The target was alkylmercury lyase.

Target sequence: MDIELLVVNDCPSQETAAALLRHVLDEAGLPGTPIRTVTVTSQRQAEGLGFTGSPTIRIDGRDPFAEPGRPAGLSCRLYPTASGLAGLPEPGPLRQALERAARTPHT

Starting antibody Fv, numbered sequentially along its heavy (H:) and light (L:) chains: VH: QVELVQSGAEVKKPGESLKISCKGSGYSFTNSFVGWVRQAPGKGLEWMGIISMDRGVTRYSPSFQGQVTISADKSISTAYLQWSSLKASDTAMYYCATYGNRYRVLYYWGQGTLVTVSS VL: DIALTQPASVSGSPGQSITISCTGTSSDIRNYAFGSWYQQHPGKAPKLMIYDVNKRPSGVSNRFSGSKSGNTASLTISGLQAEDEADYYCSSTNIFTLITVFGGGTKLTVL

Structure prediction before any mutation:
């Protein structure tokens, strides 16, 4: 299972997003799963990655919260949630995405 | 560069409704987030809430939840702040501001809209 | 929820350095991004002076600097000038909820 955290330079949410990922991985029974941080530094890189804003979480190369039609770019990413607009995805949906990926190995 | 132009000053009576506007220019405005900030006369800044321009999804300060409505019309690059029934305590300067692309701070500010509510 | 405490006023003479403090208190302090500062002259909209603790937007003088120690952010203005006389607000944003809070503001007087 490949976990990537995609951020722009100086993303204020980077440490908090990593902490959320670590917490949810532990709850999902996946302690010690490495999280690779990828810094997106150019519009061309954002377009090549389909990166629609910082922070983005990828599980096995896919963003579980992807929204079709969002432009790629070096921008803030905010998440619509049941409680309104938020700076990170909710832990429950994130855990479900990780659990699904753990049941569907790609190697 | 982003430029924000707010609607003009308003003089209202208690109980009246009001909708003020914040029109943005610049290529990325419709993909941006707009915040609203209140400043009562002689007082400090109070954050009221945020909206995503493209989706209309909001988050309100607990102090303003249920007191105002923040909305957007991305087709005309405009955010709104609205009261259904004004109170004298709503007398204040109201600013809109955009969040910076990568910094989650209020980077570009409108000129402000003065709302005066008196009998 | 976070509360941001600033002194009500500070003063200095032209050419001096002054520092404005902003202390955050909250049970969830680690969930808040600190270190934004806004300048407001009378009758004008606020202007972002410092973000991410110590970064300046383009066009902001290097006389303005920011720092943080523990739960206290500081704005330092060196080489004080008459035009620096204004109100200064610190700000913090909850990383999860996006709820933003301003400090009560500090009036800087240049004597």
């Amino acid at each position: 299972m490949d976990i990537e955290l995609l951020v722009v330079n100086d993303c204020p949410s980077q440490e908090t997003a990593a902490a959320l990922l670590r917490h949810v991985l532990d709850e999902a029974g996946l302690p010690g799963t490495p999280i690779r941080t990828v810094t997106v530094t150019s519009q061309r890189q954002a377009e090549g990655l389909g990166f629609t804003g910082s922070p983005t979480i990828r599980i096995d190369g896919r963003d579980p919260f992807a929204e079709p039609g969002r432009p790629a770019g070096l921008s803030c990413r905010l998440y619509p949630t049941a409680s309104g607009l938020a700076g990170l995805p909710e832990p429950g949906p994130l855990r479900q995405a990780l659990e699904r990926a753990a049941r569907t190995p790609h190697t | 560069q982003v430029e924000l132009v707010q609607s003009g000053a308003e003089v209202k009576k208690p109980g009246e409704s009001l909708k003020i506007s914040c029109k943005g220019s610049g290529y990325s405005f419709t993909n941006s987030f707009v915040g609203w900030v209140r400043q009562a006369p002689g007082k400090g800044l109070e954050w009221m809430g945020i909206i995503s321009m493209d989706r209309g999804v909001t988050r309100y300060s607990p102090s303003f939840q249920g007191q105002v409505t923040i909305s957007a019309d991305k087709s005309i690059s405009t955010a709104y702040l609205q009261w259904s029934s004004l109170k004298a305590s709503d007398t204040a300067m109201y600013y809109c501001a955009t969040y910076g692309n990568r910094y989650r701070v209020l980077y570009y500010w409108g000129q402000g809209t003065l709302v005066t509510v008196s009998s | 929820d976070i509360a941001l405490t600033q002194p009500a006023s500070v003063s200095g003479s032209p050419g001096q350095s002054i520092t404005i403090s902003c202390t955050g208190t909250s049970s969830d302090i680690r969930n808040y991004a600190f270190g934004s500062w806004y300048q407001q002259h009378p009758g004008k909209a606020p202007k972002l002076m410092i973000y991410d603790v110590n970064k300046r937007p383009s066009g902001v003088s290097n006389r303005f600097s920011g720092s943080k120690s523990g739960n206290t952010a500081s704005l330092t203005i060196s080489g004080l000038q008459a035009e620096d006389e204004a109100d200064y607000y610190c700000s913090s944003t909850n990383i999860f909820t996006l709820i933003t809070v301003f400090g009560g503001g500090t009036k800087l007087t240049v004597l």

Every structure and binding outcome here was a computed prediction, with no experimental measurement behind it.

## Mutant 1: L:T97->V

When introduced into the starting binder, L:T97->V was predicted to impair binding. This CDR-L3 threonine only grazed target L85, and the valine mutant could not be placed reliably on the target, so the contacts left the loss unexplained. The starting design remained the incumbent, the best design so far.

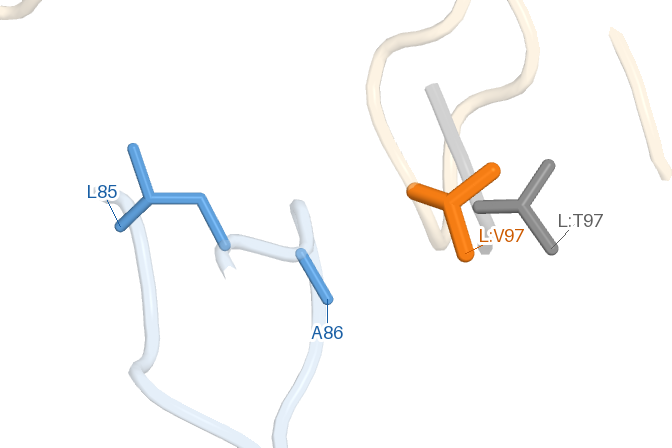
L:T97->V beside target L85 and A86, with the old side chain gray, the new one orange and target residues blue. The close-ups each come from a single predicted structure, whose polar contacts are dashed; a bond that most other predictions lack is treated as absent in the text.

## Mutant 2: H:D54->S

Set against the incumbent, H:D54->S underperformed in predicted binding. The CDR-H2 aspartate had formed a salt bridge with target R70. Neutral serine could not replace that charge pairing, which may be why no dependable complex emerged.

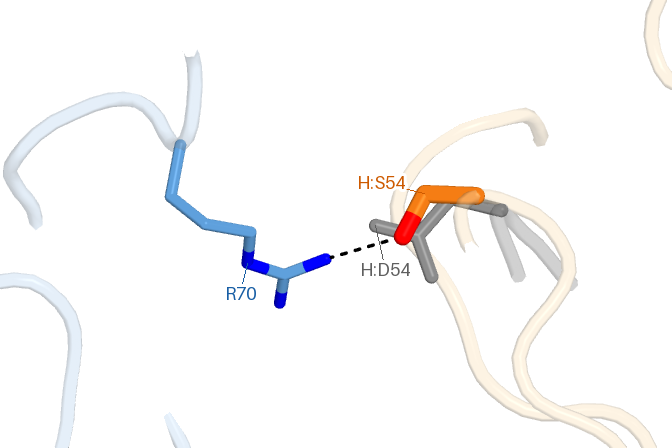
H:D54->S beside target R70.

## Mutant 3: L:L98->K

Modelled binding by the L:L98->K mutant trailed that of the incumbent. The CDR-L3 leucine had rested against target L78, L85, A86 and G87. The mutant's placement was uncertain, but a charged lysine probably suited this largely nonpolar patch poorly.

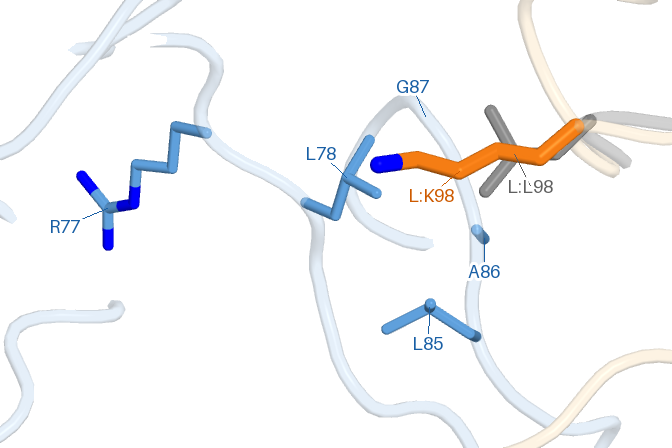
L:L98->K laid onto the incumbent's pose, near target R77, L78, L85, A86 and G87.

## Mutant 4: H:R59->I

Once H:R59->I was introduced, the predicted interaction weakened. From CDR-H2, the arginine had hydrogen-bonded to the backbone of target S83 and L85. Isoleucine's side chain could donate no such bonds, a plausible reason why no clear binding arrangement was found.

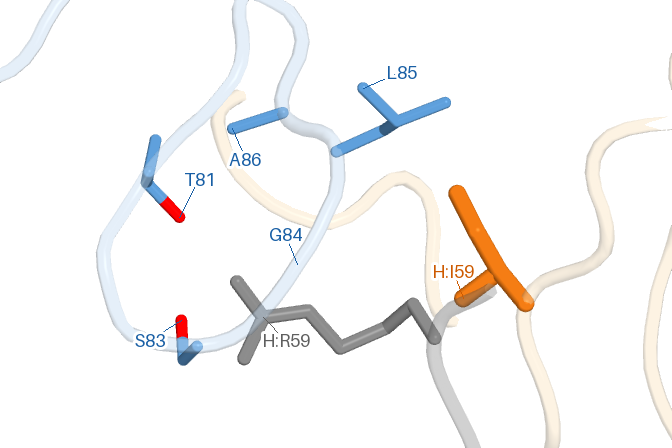
H:R59->I near target T81, S83, G84, L85 and A86.

## Mutant 5: H:R102->M

The binder with H:R102->M was predicted to underperform the incumbent. This CDR-H3 arginine had lain against target V8 and L74. Methionine gave no trustworthy complex despite those nonpolar neighbours, hinting that arginine's reach or polar tip mattered.

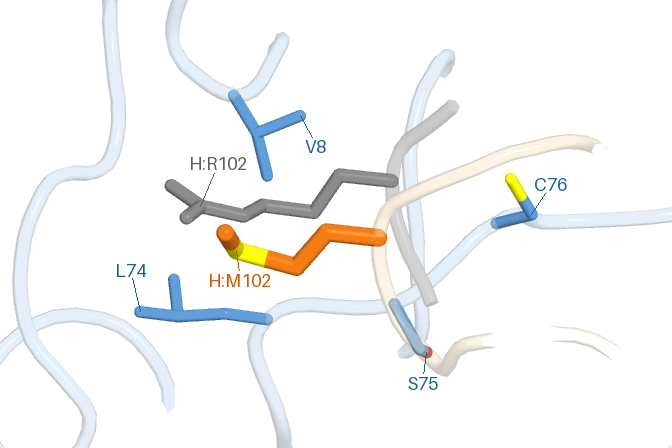
H:R102->M near target V8, L74, S75 and C76.

## Mutant 6: L:I95->L

In terms of predicted binding, L:I95->L made the binder far superior to the incumbent. In CDR-L3, isoleucine had touched target S13 and T16, both in a helix. Leucine leaned on target P12 instead, while H:S52 gained contact with target L85. Moving the side chain's branch away from the backbone may have let the binder settle more comfortably. This mutant became the incumbent.

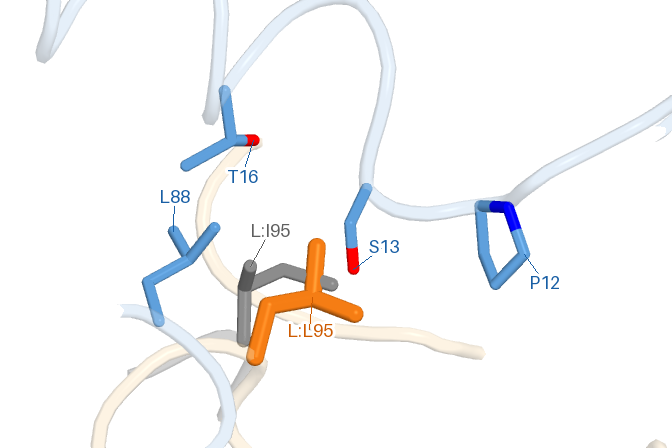
L:I95->L near target P12, S13, T16 and L88.

## Mutant 7: H:R55->Y

Introduced into this new incumbent, H:R55->Y had little effect on predicted binding. The CDR-H2 arginine had formed a salt bridge with target E67 but sat near the like charge of target R70. Tyrosine lay against target E67, R70 and P80 and hydrogen-bonded to that R70. The lost attraction was perhaps offset by new contacts and less repulsion, and the incumbent stayed.

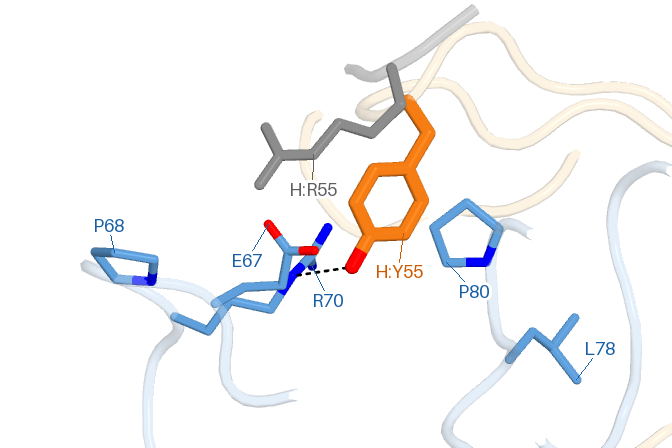
H:R55->Y near target E67, R70 and P80.

## Mutant 8: H:R59->Q

Compared with the incumbent, H:R59->Q fell short in computed binding. Glutamine touched target L85 and kept the hydrogen bond to its backbone, but lost the one to target S83. H:R104 also lost its bonds to the backbone of target R77 and G87. With isoleucine and glutamine both disfavored, the position seemed to need arginine's long reach and multiple donors.

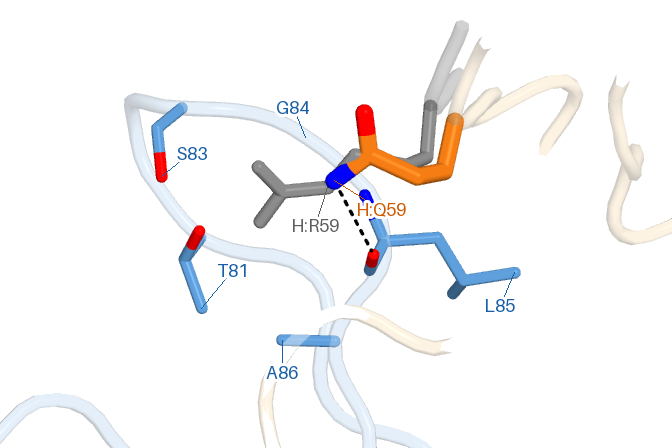
H:R59->Q near target S83, G84 and L85.

## Mutant 9: H:F33->W

Predicted binding by the H:F33->W mutant fell far behind that of the incumbent. The CDR-H1 phenylalanine had nestled against target L78 and L85. With tryptophan the binder found no convincing seat, possibly because the larger ring crowded those leucines.

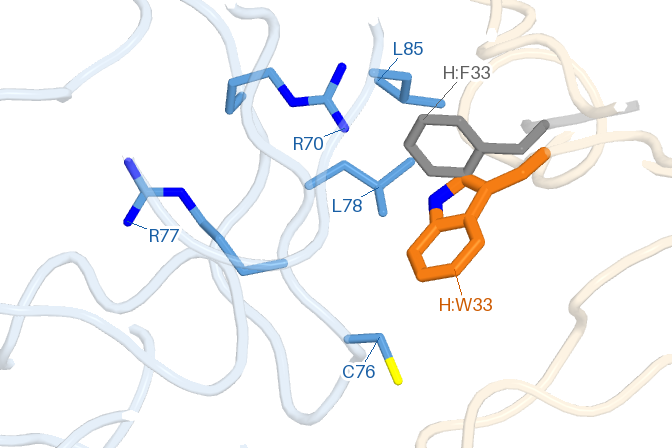
H:F33->W near target R70, C76, R77, L78 and L85.

## Mutant 10: H:T58->Y

With H:T58->Y in place, the modelled interaction weakened. This CDR-H2 position kept its backbone-to-backbone hydrogen bond with target L85, but H:S52 lost contact with the same leucine. The bulky tyrosine may have acted indirectly by nudging the binder's loop.

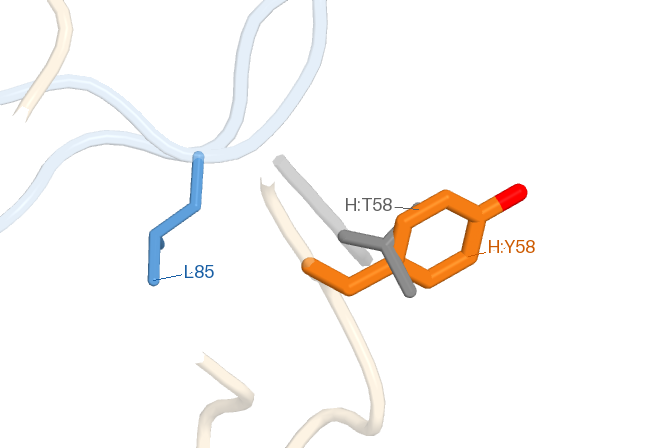
H:T58->Y beside target L85.

## Mutant 11: L:L95->F

The binder with L:L95->F was expected to bind less well than the incumbent. Phenylalanine kept leucine's contact with target P12 and added target S13 and T16, while H:R104 picked up target L78. The broader contacts did not explain the decline.

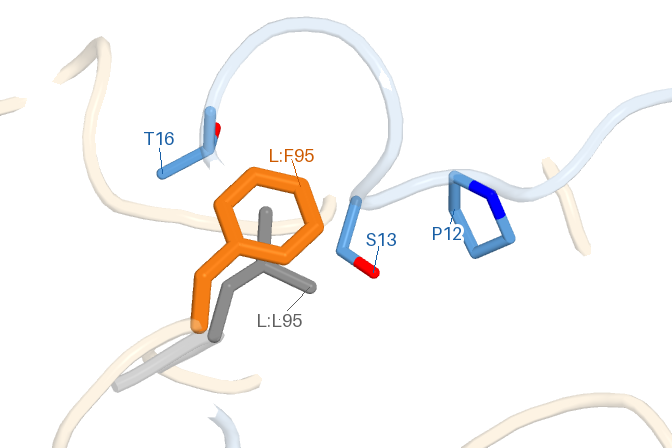
L:L95->F near target P12, S13 and T16.

## Mutant 12: H:Y103->S

In predicted binding, H:Y103->S made the binder superior to the incumbent. Both tyrosine and serine only brushed target C76 from CDR-H3. Elsewhere, H:R104 gained contact with target L78 and L:L95 lost contact with target P12. The benefit was probably indirect, perhaps because shedding a little-used ring let the loop adjust. The substitution was carried forward.

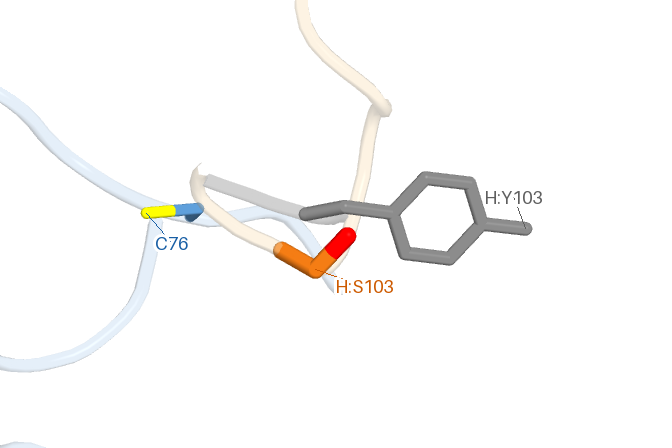
H:Y103->S beside target C76.

## Mutant 13: H:S52->I

When added to the updated incumbent, H:S52->I was predicted to impair binding severely. The small CDR-H2 serine had fitted against target L85, and the mutant yielded no reliable complex. Although isoleucine matched its partner's nonpolar chemistry, there was likely too little room for it.

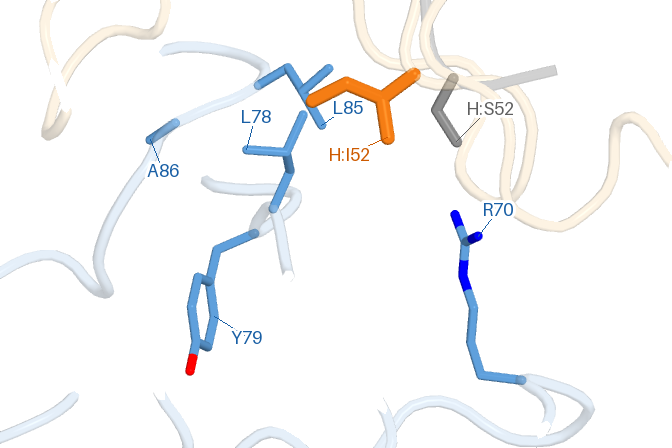
H:S52->I laid onto the incumbent's pose, near target R70, L78, Y79, L85 and A86.

## Mutant 14: L:L95->D

Ranked against the incumbent, L:L95->D roughly matched it in predicted binding. Leucine by now rested on target T16, whereas aspartate touched and hydrogen-bonded to target S13 and T16. Those polar bonds plausibly made up for the lost hydrophobic surface. Aspartate also resembled leucine in shape, which may have set both apart from isoleucine and phenylalanine. Leucine was retained.

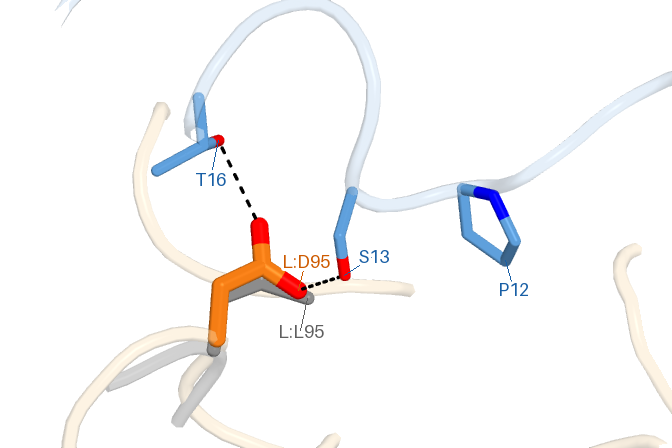
L:L95->D near target P12, S13 and T16.

## Mutant 15: H:R104->Y

Computed binding by the H:R104->Y mutant resembled that of the incumbent. The CDR-H3 arginine had touched target C76, L78 and G87, and hydrogen-bonded to target S13 and the backbone of target R77 and G87. Tyrosine gave up those bonds and sat against target P12 and L78. Gains elsewhere may have compensated: H:R55 bonded to the backbone of target L78, the backbone of L:R30 bonded to target T16, and L:L95 reached target S13. The incumbent was unchanged.

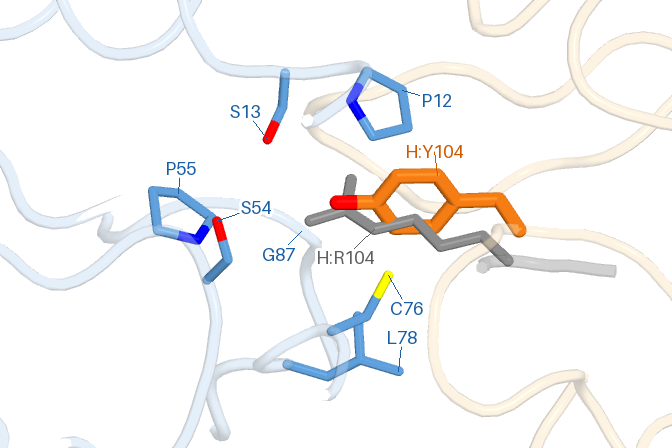
H:R104->Y near target P12, S13, C76, L78 and G87.

## Mutant 16: H:R102->P

Once H:R102->P was introduced, the computed interaction weakened. Arginine had touched target L74 and hydrogen-bonded to its backbone, whereas proline met target V8 and S75. Neighbouring H:N101 traded its backbone-to-backbone bond with target C76 for one from its side chain. Like methionine, proline lacked a side-chain donor, and its rigid ring may also have distorted the loop.

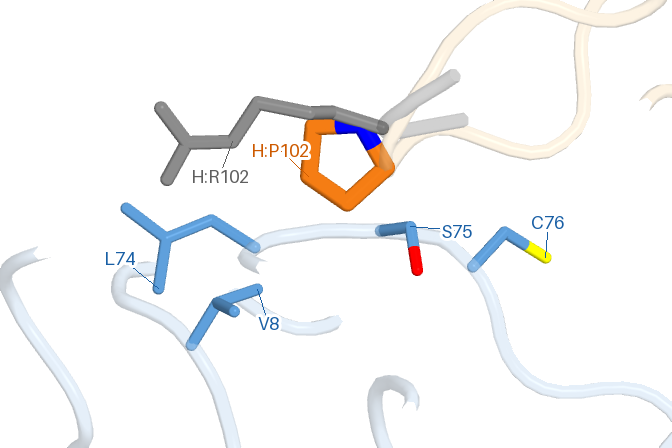
H:R102->P near target V8, L74, S75 and C76.

## Mutant 17: H:F33->T

The binder with H:F33->T was predicted to outbind the incumbent, and replaced it. Threonine only skimmed target L78 and L85, where phenylalanine had made closer contact. Meanwhile H:R55 reached target L78, H:R59 settled against target S83, and the backbone of L:R30 hydrogen-bonded to target T16. H:R104 lost contact with target L78, along with its bonds to target S13 and the backbone of target G87. Taken with the tryptophan result, this suggested that less bulk here let neighbouring loops approach.

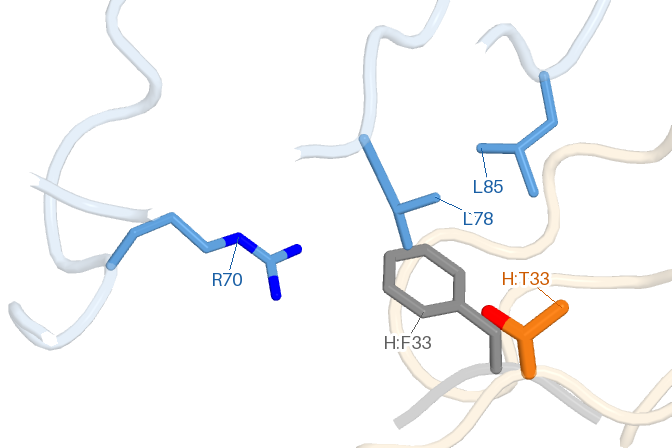
H:F33->T near target R70, L78 and L85.

## What the target wanted

The best design carried L:I95->L + H:Y103->S + H:F33->T. It was predicted to bind far better than the start, with a confidently modelled interface.

Final sequence: VH: QVELVQSGAEVKKPGESLKISCKGSGYSFTNSTVGWVRQAPGKGLEWMGIISMDRGVTRYSPSFQGQVTISADKSISTAYLQWSSLKASDTAMYYCATYGNRSRVLYYWGQGTLVTVSS VL: DIALTQPASVSGSPGQSITISCTGTSSDIRNYAFGSWYQQHPGKAPKLMIYDVNKRPSGVSNRFSGSKSGNTASLTISGLQAEDEADYYCSSTNLFTLITVFGGGTKLTVL

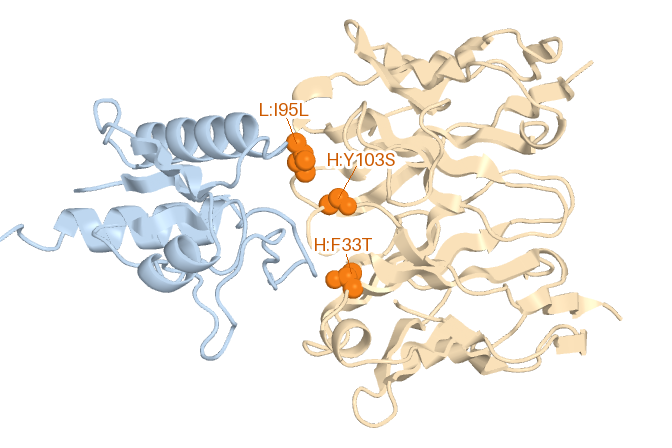
The whole final complex, with the target pale blue, the binder pale orange and side chains that differ from the start as orange spheres.

The predictions favored a binder that surrounded target L85 with nonpolar side chains, namely H:I50, H:V57 and L:L98, while L:F96 covered target T16, L20 and L88. Backbone hydrogen bonds from H:T58, H:N101 and L:F96 held target L85, C76 and G87, respectively. The preferred polar side chains were an acid at H:54, facing target R70, and arginines at H:59 and H:102, reaching the backbone of the target's loops.

Small residues were favored at H:33, H:52 and H:103. At L:95, shape seemed to matter more than polarity, with leucine and aspartate faring alike, and H:55 and H:104 each accepted arginine or tyrosine. The predictions argued against extra bulk at H:33, H:52 or H:58, lysine at L:98, valine at L:97, and isoleucine or phenylalanine at L:95, and against giving up the salt bridge at H:54 or the long hydrogen-bond donors at H:59 and H:102.